A tryptophan sits in a glutamate-rich loop at one edge of the binding site on this target, the DUF7674 domain-containing protein from Dehalogenimonas etheniformans. Beside that loop, helices mix acidic side chains with small hydrophobic patches. Every structure and outcome described here came from computation rather than experiment.

Target sequence: MTYSEVISNFLISFPEFIEKAKLEETWWNPEKGDEPLLGVFFEDVVFPQMLESIKNKQNPELVKRLFEYFEDLIKAPVPFIREELRTSIMEAFGNDKIILRKARDLMGPESIKLSHEAEKSLGRE

Starting minibinder: MMTADEVRSKLVETYQEARAILFSGDKSKEAKKEADELEEEAESLLEYAKENGILNESIEKLVGHIKKLVDHVRLR

Backbone model:
């Protein structure tokens, strides 16, 4: 799977995000030949749902599947995927220490390692 | 005179340049200075959009994303 295929691969696995992806399309438009901005996609389209679900204890199965997807994505041979996830969604989870603790309870081992790397790179830990 | 779409397109390019610096792993003072210049460009585009009544959420979000990438370069 190439870098440019990650968004389409995600939307095949999680079609419930297609409408949100369309609403955020103004920064990324494949019909105009725009390159996908993977970090922006995860932070602006995916992360808000995960945050809301963690805060309100809603959609626990969806949240579990999303964290499993990210755990697998971190391990995938996709160029710069660790850097993309570290500087986007892992940073976003760290904006609130209470949310970060709850998110880490749902993370797999590679996601936990990456979360600590993000916090260290930002001087938070 | 730029439209909102043209401002957004320039911000996408600015983001891609900041991302390239960050992903290169370059810790030099030259890389940090380049990242600072990219943030200044993003802020100028944001101010332009405000002054010309074409600011939108996409522009604001992109500027925020650029600033976060530049912060990562600074902290290396």
């Amino acid at each position: 799977m190439t870098y440019s295929e990650v968004i389409s691969n995600f939307l095949i696995s999680f079609p419930e995000f297609i409408e949100k992806a369309k609403l955020e399309e103004t920064w990324w438009n494949p019909e105009k030949g725009d390159e996908p901005l993977l970090g922006v996609f995860f932070e602006d389209v995916v992360f808000p749902q995960m945050l809301e679900s963690i805060k309100n204890k809603q959609n626990p199965e969806l949240v579990k599947r999303l964290f499993e997807y990210f755990e697998d994505l971190i391990k995938a041979p996709v160029p710069f995927i660790r850097e993309e996830l570290r500087t986007s969604i892992m940073e976003a989870f760290g904006n609130d220490k209470i949310i970060l603790r709850k998110a880490r309870d749902l993370m797999g081992p590679e996601s936990i390692k990456l979360s600590h790397e993000a916090e260290k790179s930002l001087g938070r830990e | 005179m730029m439209t909102a779409d043209e401002v957004r397109s320039k911000l996408v390019e600015t983001y891609q340049e900041a991302r390239a610096i960050l992903f290169s792993g370059d810790k030099s003072k030259e890389a940090k200075k380049e990242a600072d210049e990219l943030e200044e460009e993003a802020e100028s585009l944001l101010e332009y959009a405000k002054e010309n009544g074409i600011l939108n959420e996409s522009i604001e979000k992109l500027v925020g994303h650029i600033k976060k990438l530049v912060d990562h370069v600074r902290l290396r």

The tryptophan is the target's W28. The 76-residue binder approached the site with helix 1 (positions 8 to 23 at the interface) and helix 3 (positions 58 to 75). All substitutions were in the binder, and each variant was compared with the best design up to that point, the parent sequence.

## Variant 1

With R19→E, I66→V, H72→S and R76→Q, computed binding went up sharply. S72 kept the histidine's hydrogen bond to target E91 with less bulk, and Q76, in the tail after helix 3, added one to target S121. V66 made no steady contact. Oddly, E19 gave up a hydrogen bond to target Y3 and salt bridges to target E35 and E84, and put a negative charge near E84. No single substitution could be credited, and all four entered the parent sequence.

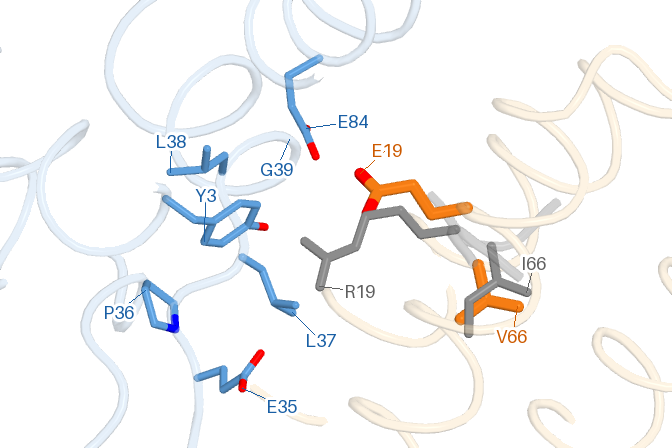
R19→E and I66→V near target Y3, E35 and E84, with old side chains in gray, new ones in orange and target residues in blue. Each close-up shows one of several predicted models, with close polar atoms joined by dashes; the text follows the consensus of the predictions, so the two can differ.

## Variant 2

E19→H and F23→N came out behind in the prediction. H19 replaced the like-charge pairing with a hydrogen bond to target E84. However, N23 offered only a hydrogen bond to target T87, where the phenyl ring had lain across target E83, E84 and T87. Losing that broad cover may have outweighed the polar gains.

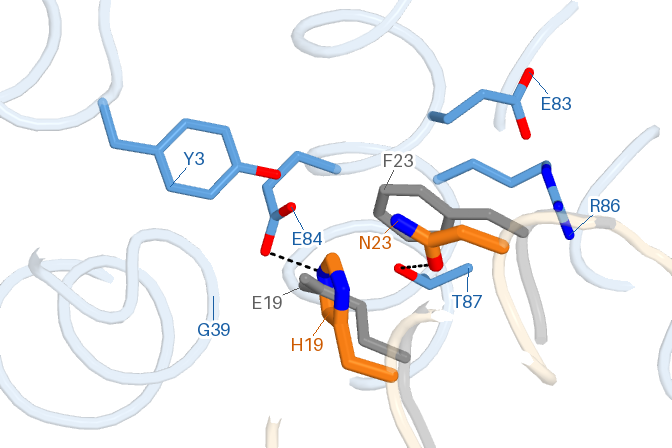
F23→N and E19→H beside target E83, E84 and T87.

## Variant 3

H65→Y with S72→I was predicted to be harmful. Y65 still rested on target V40, E43 and D44, but hydrogen-bonded only to D44, whereas histidine had engaged both acids. I72 exchanged the bond to target E91 for packing on target T87 and L122. Both positions may have needed their polar partners more than extra bulk.

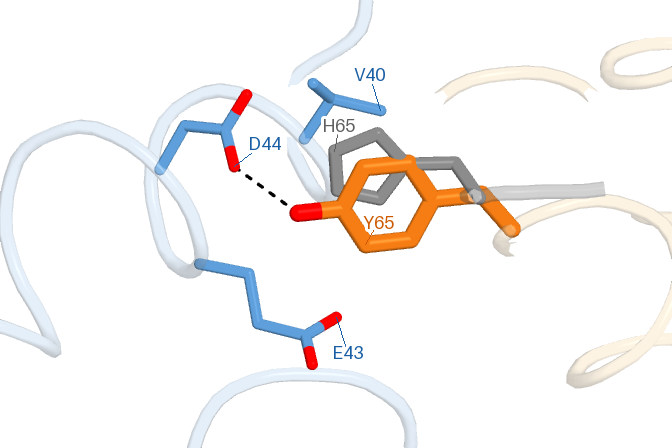
H65→Y against target V40, E43 and D44.

## Variant 4

The model rated T14→I plus S58→N more likely to bind. N58 hydrogen-bonded to target T26, where the parent's serine had reached target E25. Binder R8 and S9 also gained packing on target P30 and E31, suggesting a closer fit to the loop. I14 had no lasting target contact, though an indirect effect was possible. Both substitutions joined the parent sequence.

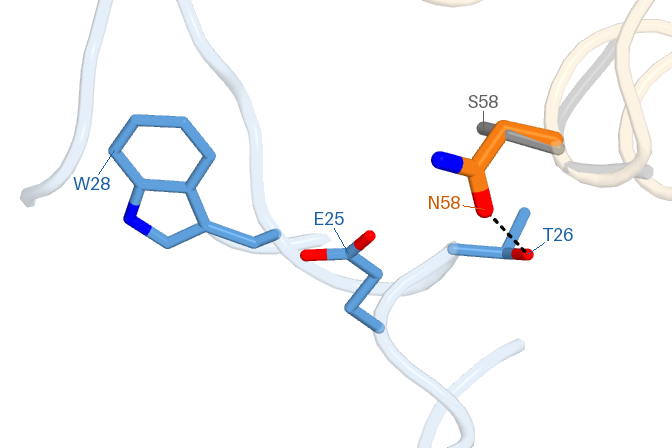
S58→N beside target E25, T26 and W28.

## Variant 5

V12→A and Q16→N sent computed binding far down. Both shorter side chains only grazed target L37, which their predecessors had covered. Binder R8 also lost its grip on the loop, made of hydrogen bonds to the backbone of target E25 and W28 and packing on P30, and paired with target D34 instead. Covering the leucine may have helped seat helix 1.

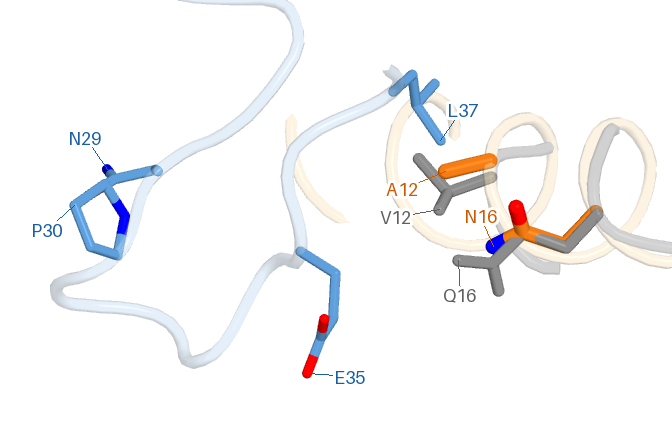
V12→A and Q16→N around target L37.

## Variant 6

Y15→R together with F23→H was far less likely to bind, by the model. The parent's aromatic rings had covered target L37 and V40 (Y15) and target E83, E84 and T87 (F23). Polar replacements plausibly suited those surfaces poorly, but the variant could not be placed reliably enough to read its contacts.

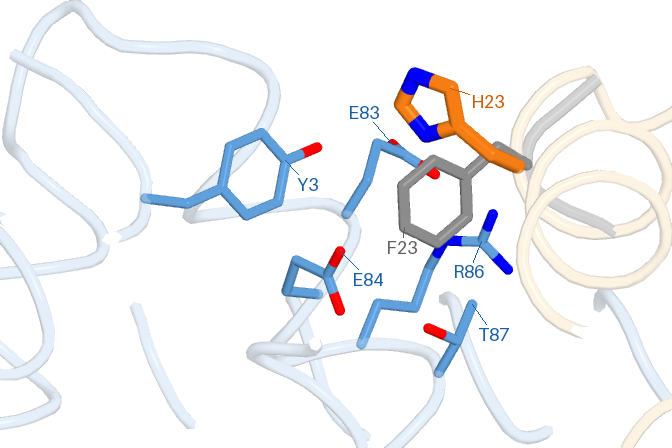
F23→H near target E83, E84 and T87, with the variant overlaid on the earlier design's pose.

## Variant 7

E19→K and S72→A fell well behind in the prediction. K19 formed a salt bridge with target E84, while A72, lacking a hydroxyl, lost the hydrogen bond to target E91. Binder R8, S9 and Q16 also shed packing contacts. Matching the charge at position 19 was evidently not enough to offset the other changes.

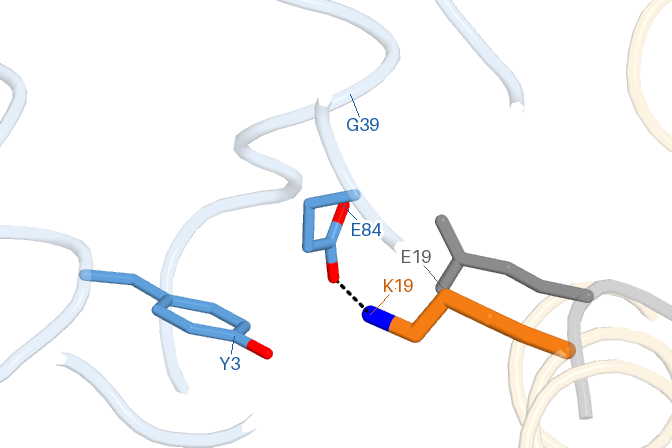
E19→K near target Y3, G39 and E84.

## Variant 8

Computed binding went down with Q16→R and S72→R. R16 stayed on target L37 and reached the backbone of target E35, and R72 formed a salt bridge with target E91. Yet binder R8 again left the loop backbone for target D34. The long arginines may have gained their contacts at the expense of the overall fit.

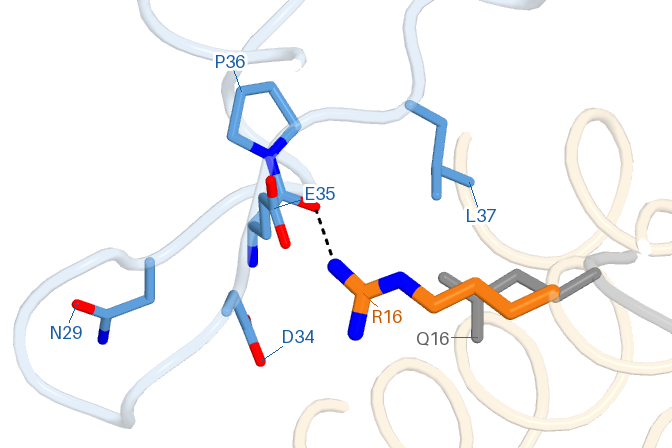
Q16→R beside target E35 and L37.

## Variant 9

Y15→L and S72→V were predicted to be very harmful, and the model found no dependable arrangement for the complex. Leucine is hydrophobic but offers less surface than tyrosine for spanning target L37 and V40, and valine cannot hydrogen-bond to target E91. Either could have mattered.

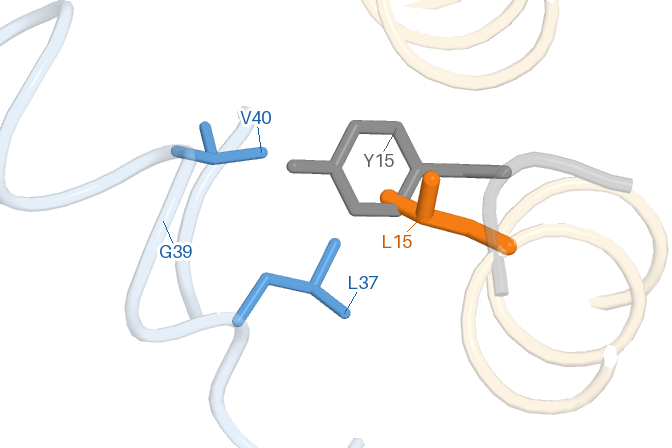
Y15→L near target L37, G39 and V40.

## Variant 10

A variant carrying R8→V, E13→D, Q16→E and Q76→R came out far behind in the prediction. V8 no longer held the target loop, and the binder shifted. R76 traded the hydrogen bond to target S121 for a position near the like-charged target R86. E16 still touched target L37, and D13 stayed off the interface, so positions 8 and 76 were the likelier causes.

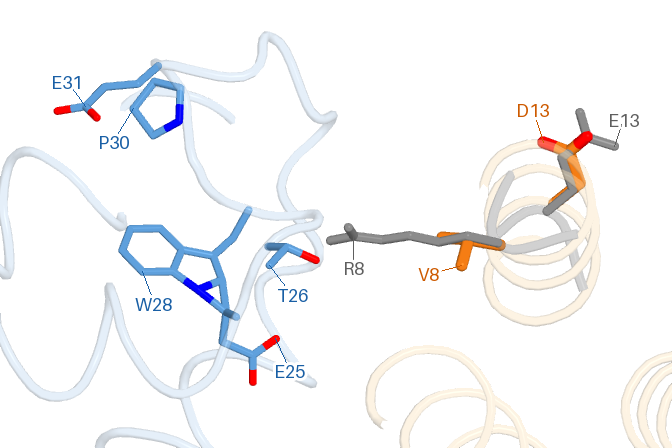
R8→V and E13→D by the target loop containing E25, W28 and P30.

## Variant 11

N58→F and L62→Y lowered computed binding steeply. Both positions had engaged target T26. The new rings settled on target W27 instead, with Y62 also reaching target L37. The binder moved and its R8 let go of the loop, suggesting that this corner could not take both rings in the parent's arrangement.

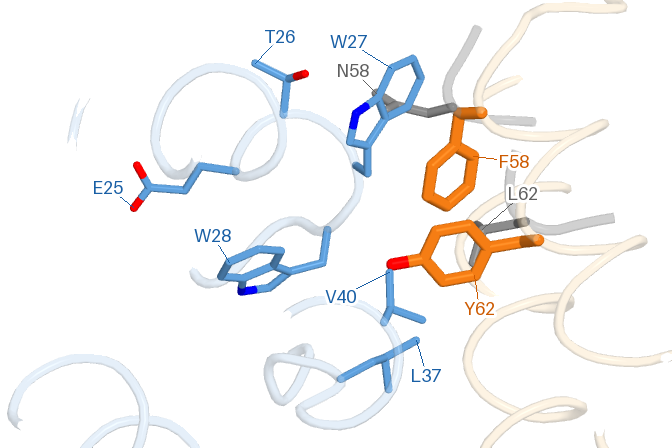
L62→Y and N58→F near target T26, W27 and L37.

## Variant 12

By the model, E13→I, L22→F, K68→R and L75→F made binding much less likely. F22 extended from target T87 onto R86, F75 stayed on target L122, and I13 made no steady contact. R68 kept the salt bridge to target E43 but not the packing. Binder Q76 lost its bond to target S121, and binder N58 switched its bond from target T26 to E25. These modest changes did not clearly explain so large a drop.

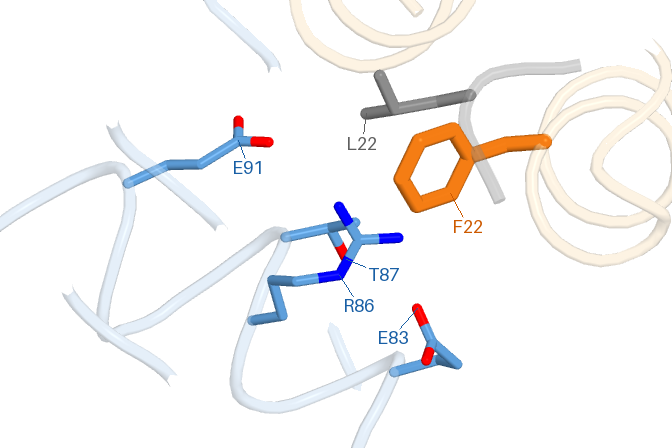
L22→F beside target R86 and T87.

## Variant 13

R8→S and L75→E proved strongly harmful in the prediction. Serine can donate a hydrogen bond, but it was apparently too short to reach the backbone of target E25 and W28. Binder S9 came away from target E31 as well. E75 still lay against target L122, placing a charge on a hydrophobic surface.

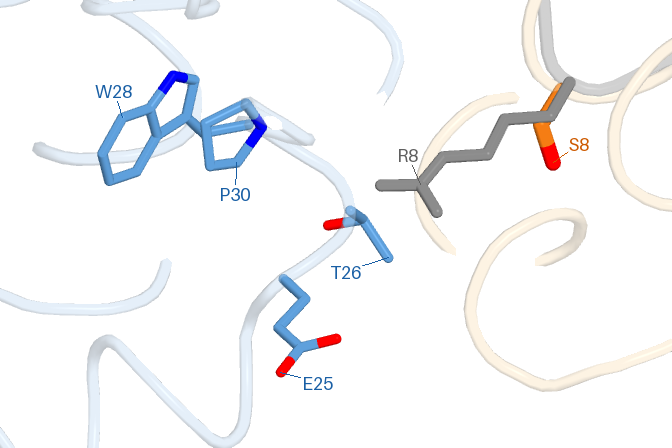
R8→S facing target E25, W28 and P30.

## Variant 14

With S9→D, E13→R, N58→T and K61→A, computed binding dropped a long way. D9 brought a negative charge near target D34, and A61 lost the salt bridge to target E24, both poor trades beside an acidic loop. T58 touched target T26 without hydrogen-bonding, and R13 found no steady partner. Binder R8 lost its backbone bonds too.

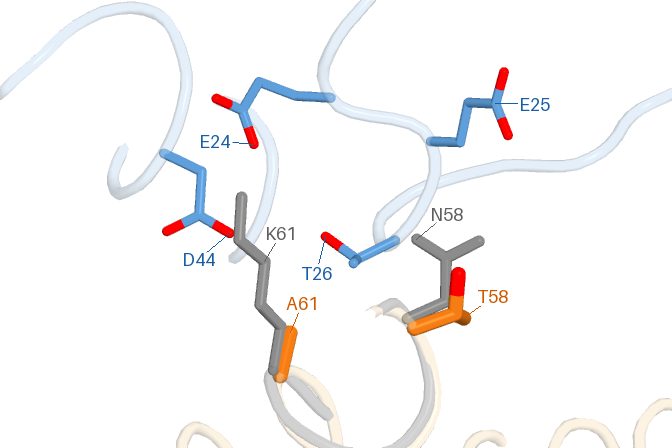
N58→T and K61→A near target E24, E25 and T26.

## Variant 15

R8→T, Q16→L, K68→R and Q76→N left the design far behind in the prediction. L16 and R68 preserved the contacts with target L37 and E43, respectively. In contrast, T8 lost the loop, N76 lost target S121 and merely brushed target R86, and the binder shifted. The two shortened side chains were the more probable causes.

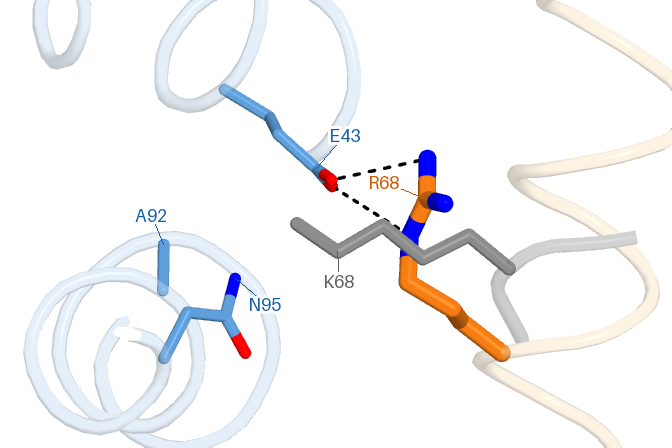
K68→R near target E43, A92 and N95.

## Variant 16

The model judged S9→A, K61→Q, L62→M and K68→A much less likely to bind. Removing the lysines cost the salt bridges to target E24 and E43, probably a serious loss on this acidic surface. A9 left target E31, M62 moved from target T26 to W27 and L37, and binder R8 swung over to target D34.

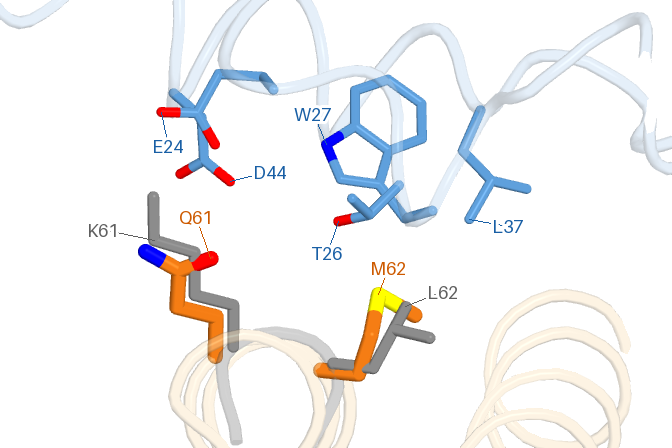
L62→M and K61→Q near target E24, T26, W27 and L37.

## Variant 17

Computed binding fell heavily with V12→L, Q16→R, F23→H and L62→I. Locally, the contacts looked reasonable. L12 added target W28, R16 bonded to the backbone of target E35, and H23 kept the phenylalanine's packing while bonding to target T87. But I62 moved from target T26 to W27 and binder R8 lost its hold, so the reshaped surface may have fitted the loop less well.

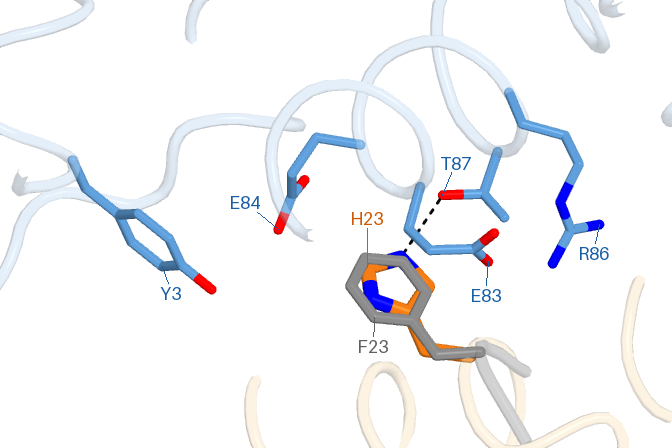
F23→H against target E83, E84 and T87.

## Variant 18

R8→N, E19→L, K61→I and S72→T were together predicted to be highly harmful. They removed the arginine that held the loop and the lysine paired with target E24, and altered the side chains facing target E84 and E91. With no trustworthy placement of the binder, their effects could not be separated.

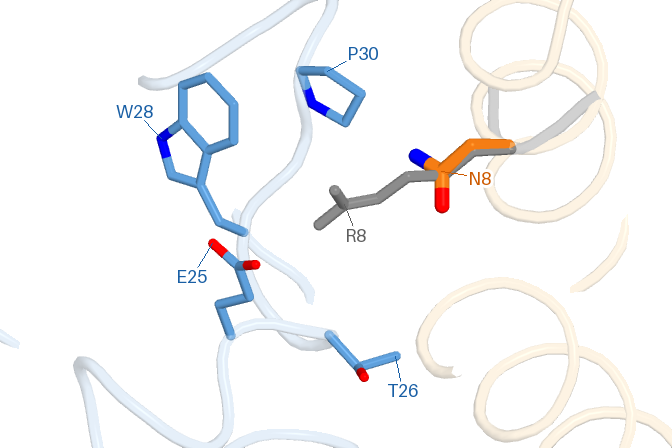
R8→N near target E25, W28 and P30, with the variant overlaid on the earlier design's pose.

## Variant 19

H65→R and L75→K came out well behind in the prediction. R65 formed salt bridges with target E43 and D44, and K75 remained against target L122. Meanwhile, binder R8 abandoned the loop backbone for target D34. As in variant 8, extra charge pairs did not appear to compensate for that rearrangement.

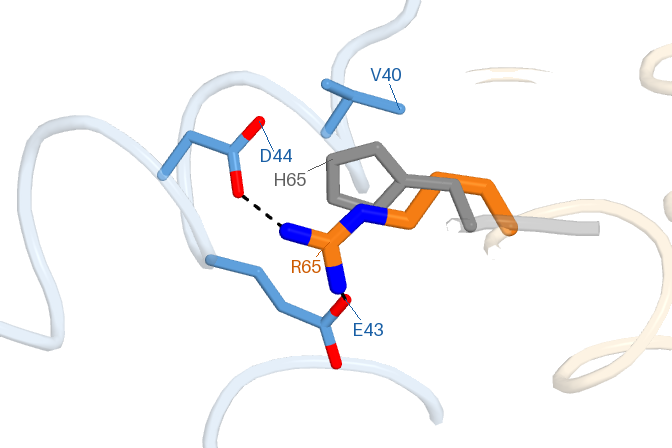
H65→R against target V40, E43 and D44.

## What this target wants from a binder

The best design was variant 4, carrying T14→I, R19→E, S58→N, I66→V, H72→S and R76→Q. It was predicted to bind far better than the start, with a confidently modelled interface.

Final sequence: MMTADEVRSKLVEIYQEAEAILFSGDKSKEAKKEADELEEEAESLLEYAKENGILNENIEKLVGHVKKLVDSVRLQ

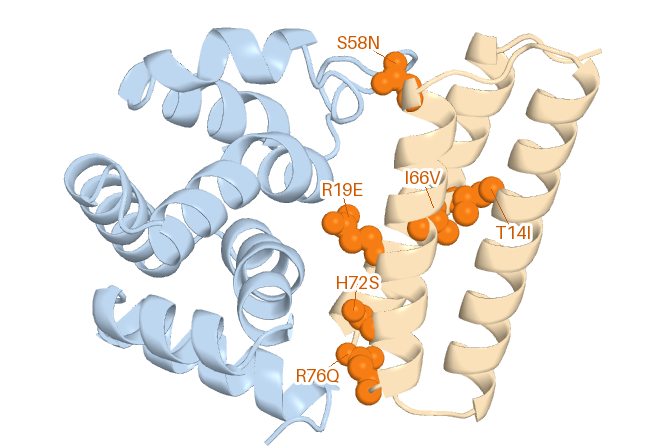
The whole final complex, with the target in pale blue, the binder in pale orange and side chains that differ from the start as orange spheres.

Every variant combined substitutions, so preferences at single positions remained inferences. On helix 1, the predictions favored a long arginine at position 8, bonded to the backbone of target E25 and W28. Every variant that replaced it or broke those bonds fell behind. They also favored V12, Y15 and Q16 covering target L37, with S9 against target E31 and hydrophobic L22 and F23 around target T87.

On helix 3, the predictions favored N58 and L62 at target T26, lysines at 61 and 68 for target E24 and E43, and H65 bonding to both target E43 and D44. At the far end, they favored a small hydrogen-bonding S72 for target E91, L75 on target L122 and a neutral Q76 reaching target S121.

The predictions disfavored shrinking the side chains over target L37, putting rings at both 58 and 62, and placing charge at 75. Nor did they reward simply adding positive charge to face this acidic site. Variants with new salt bridges at 19, 65 or 72 all fell behind, while the best design tolerated E19 near target E84.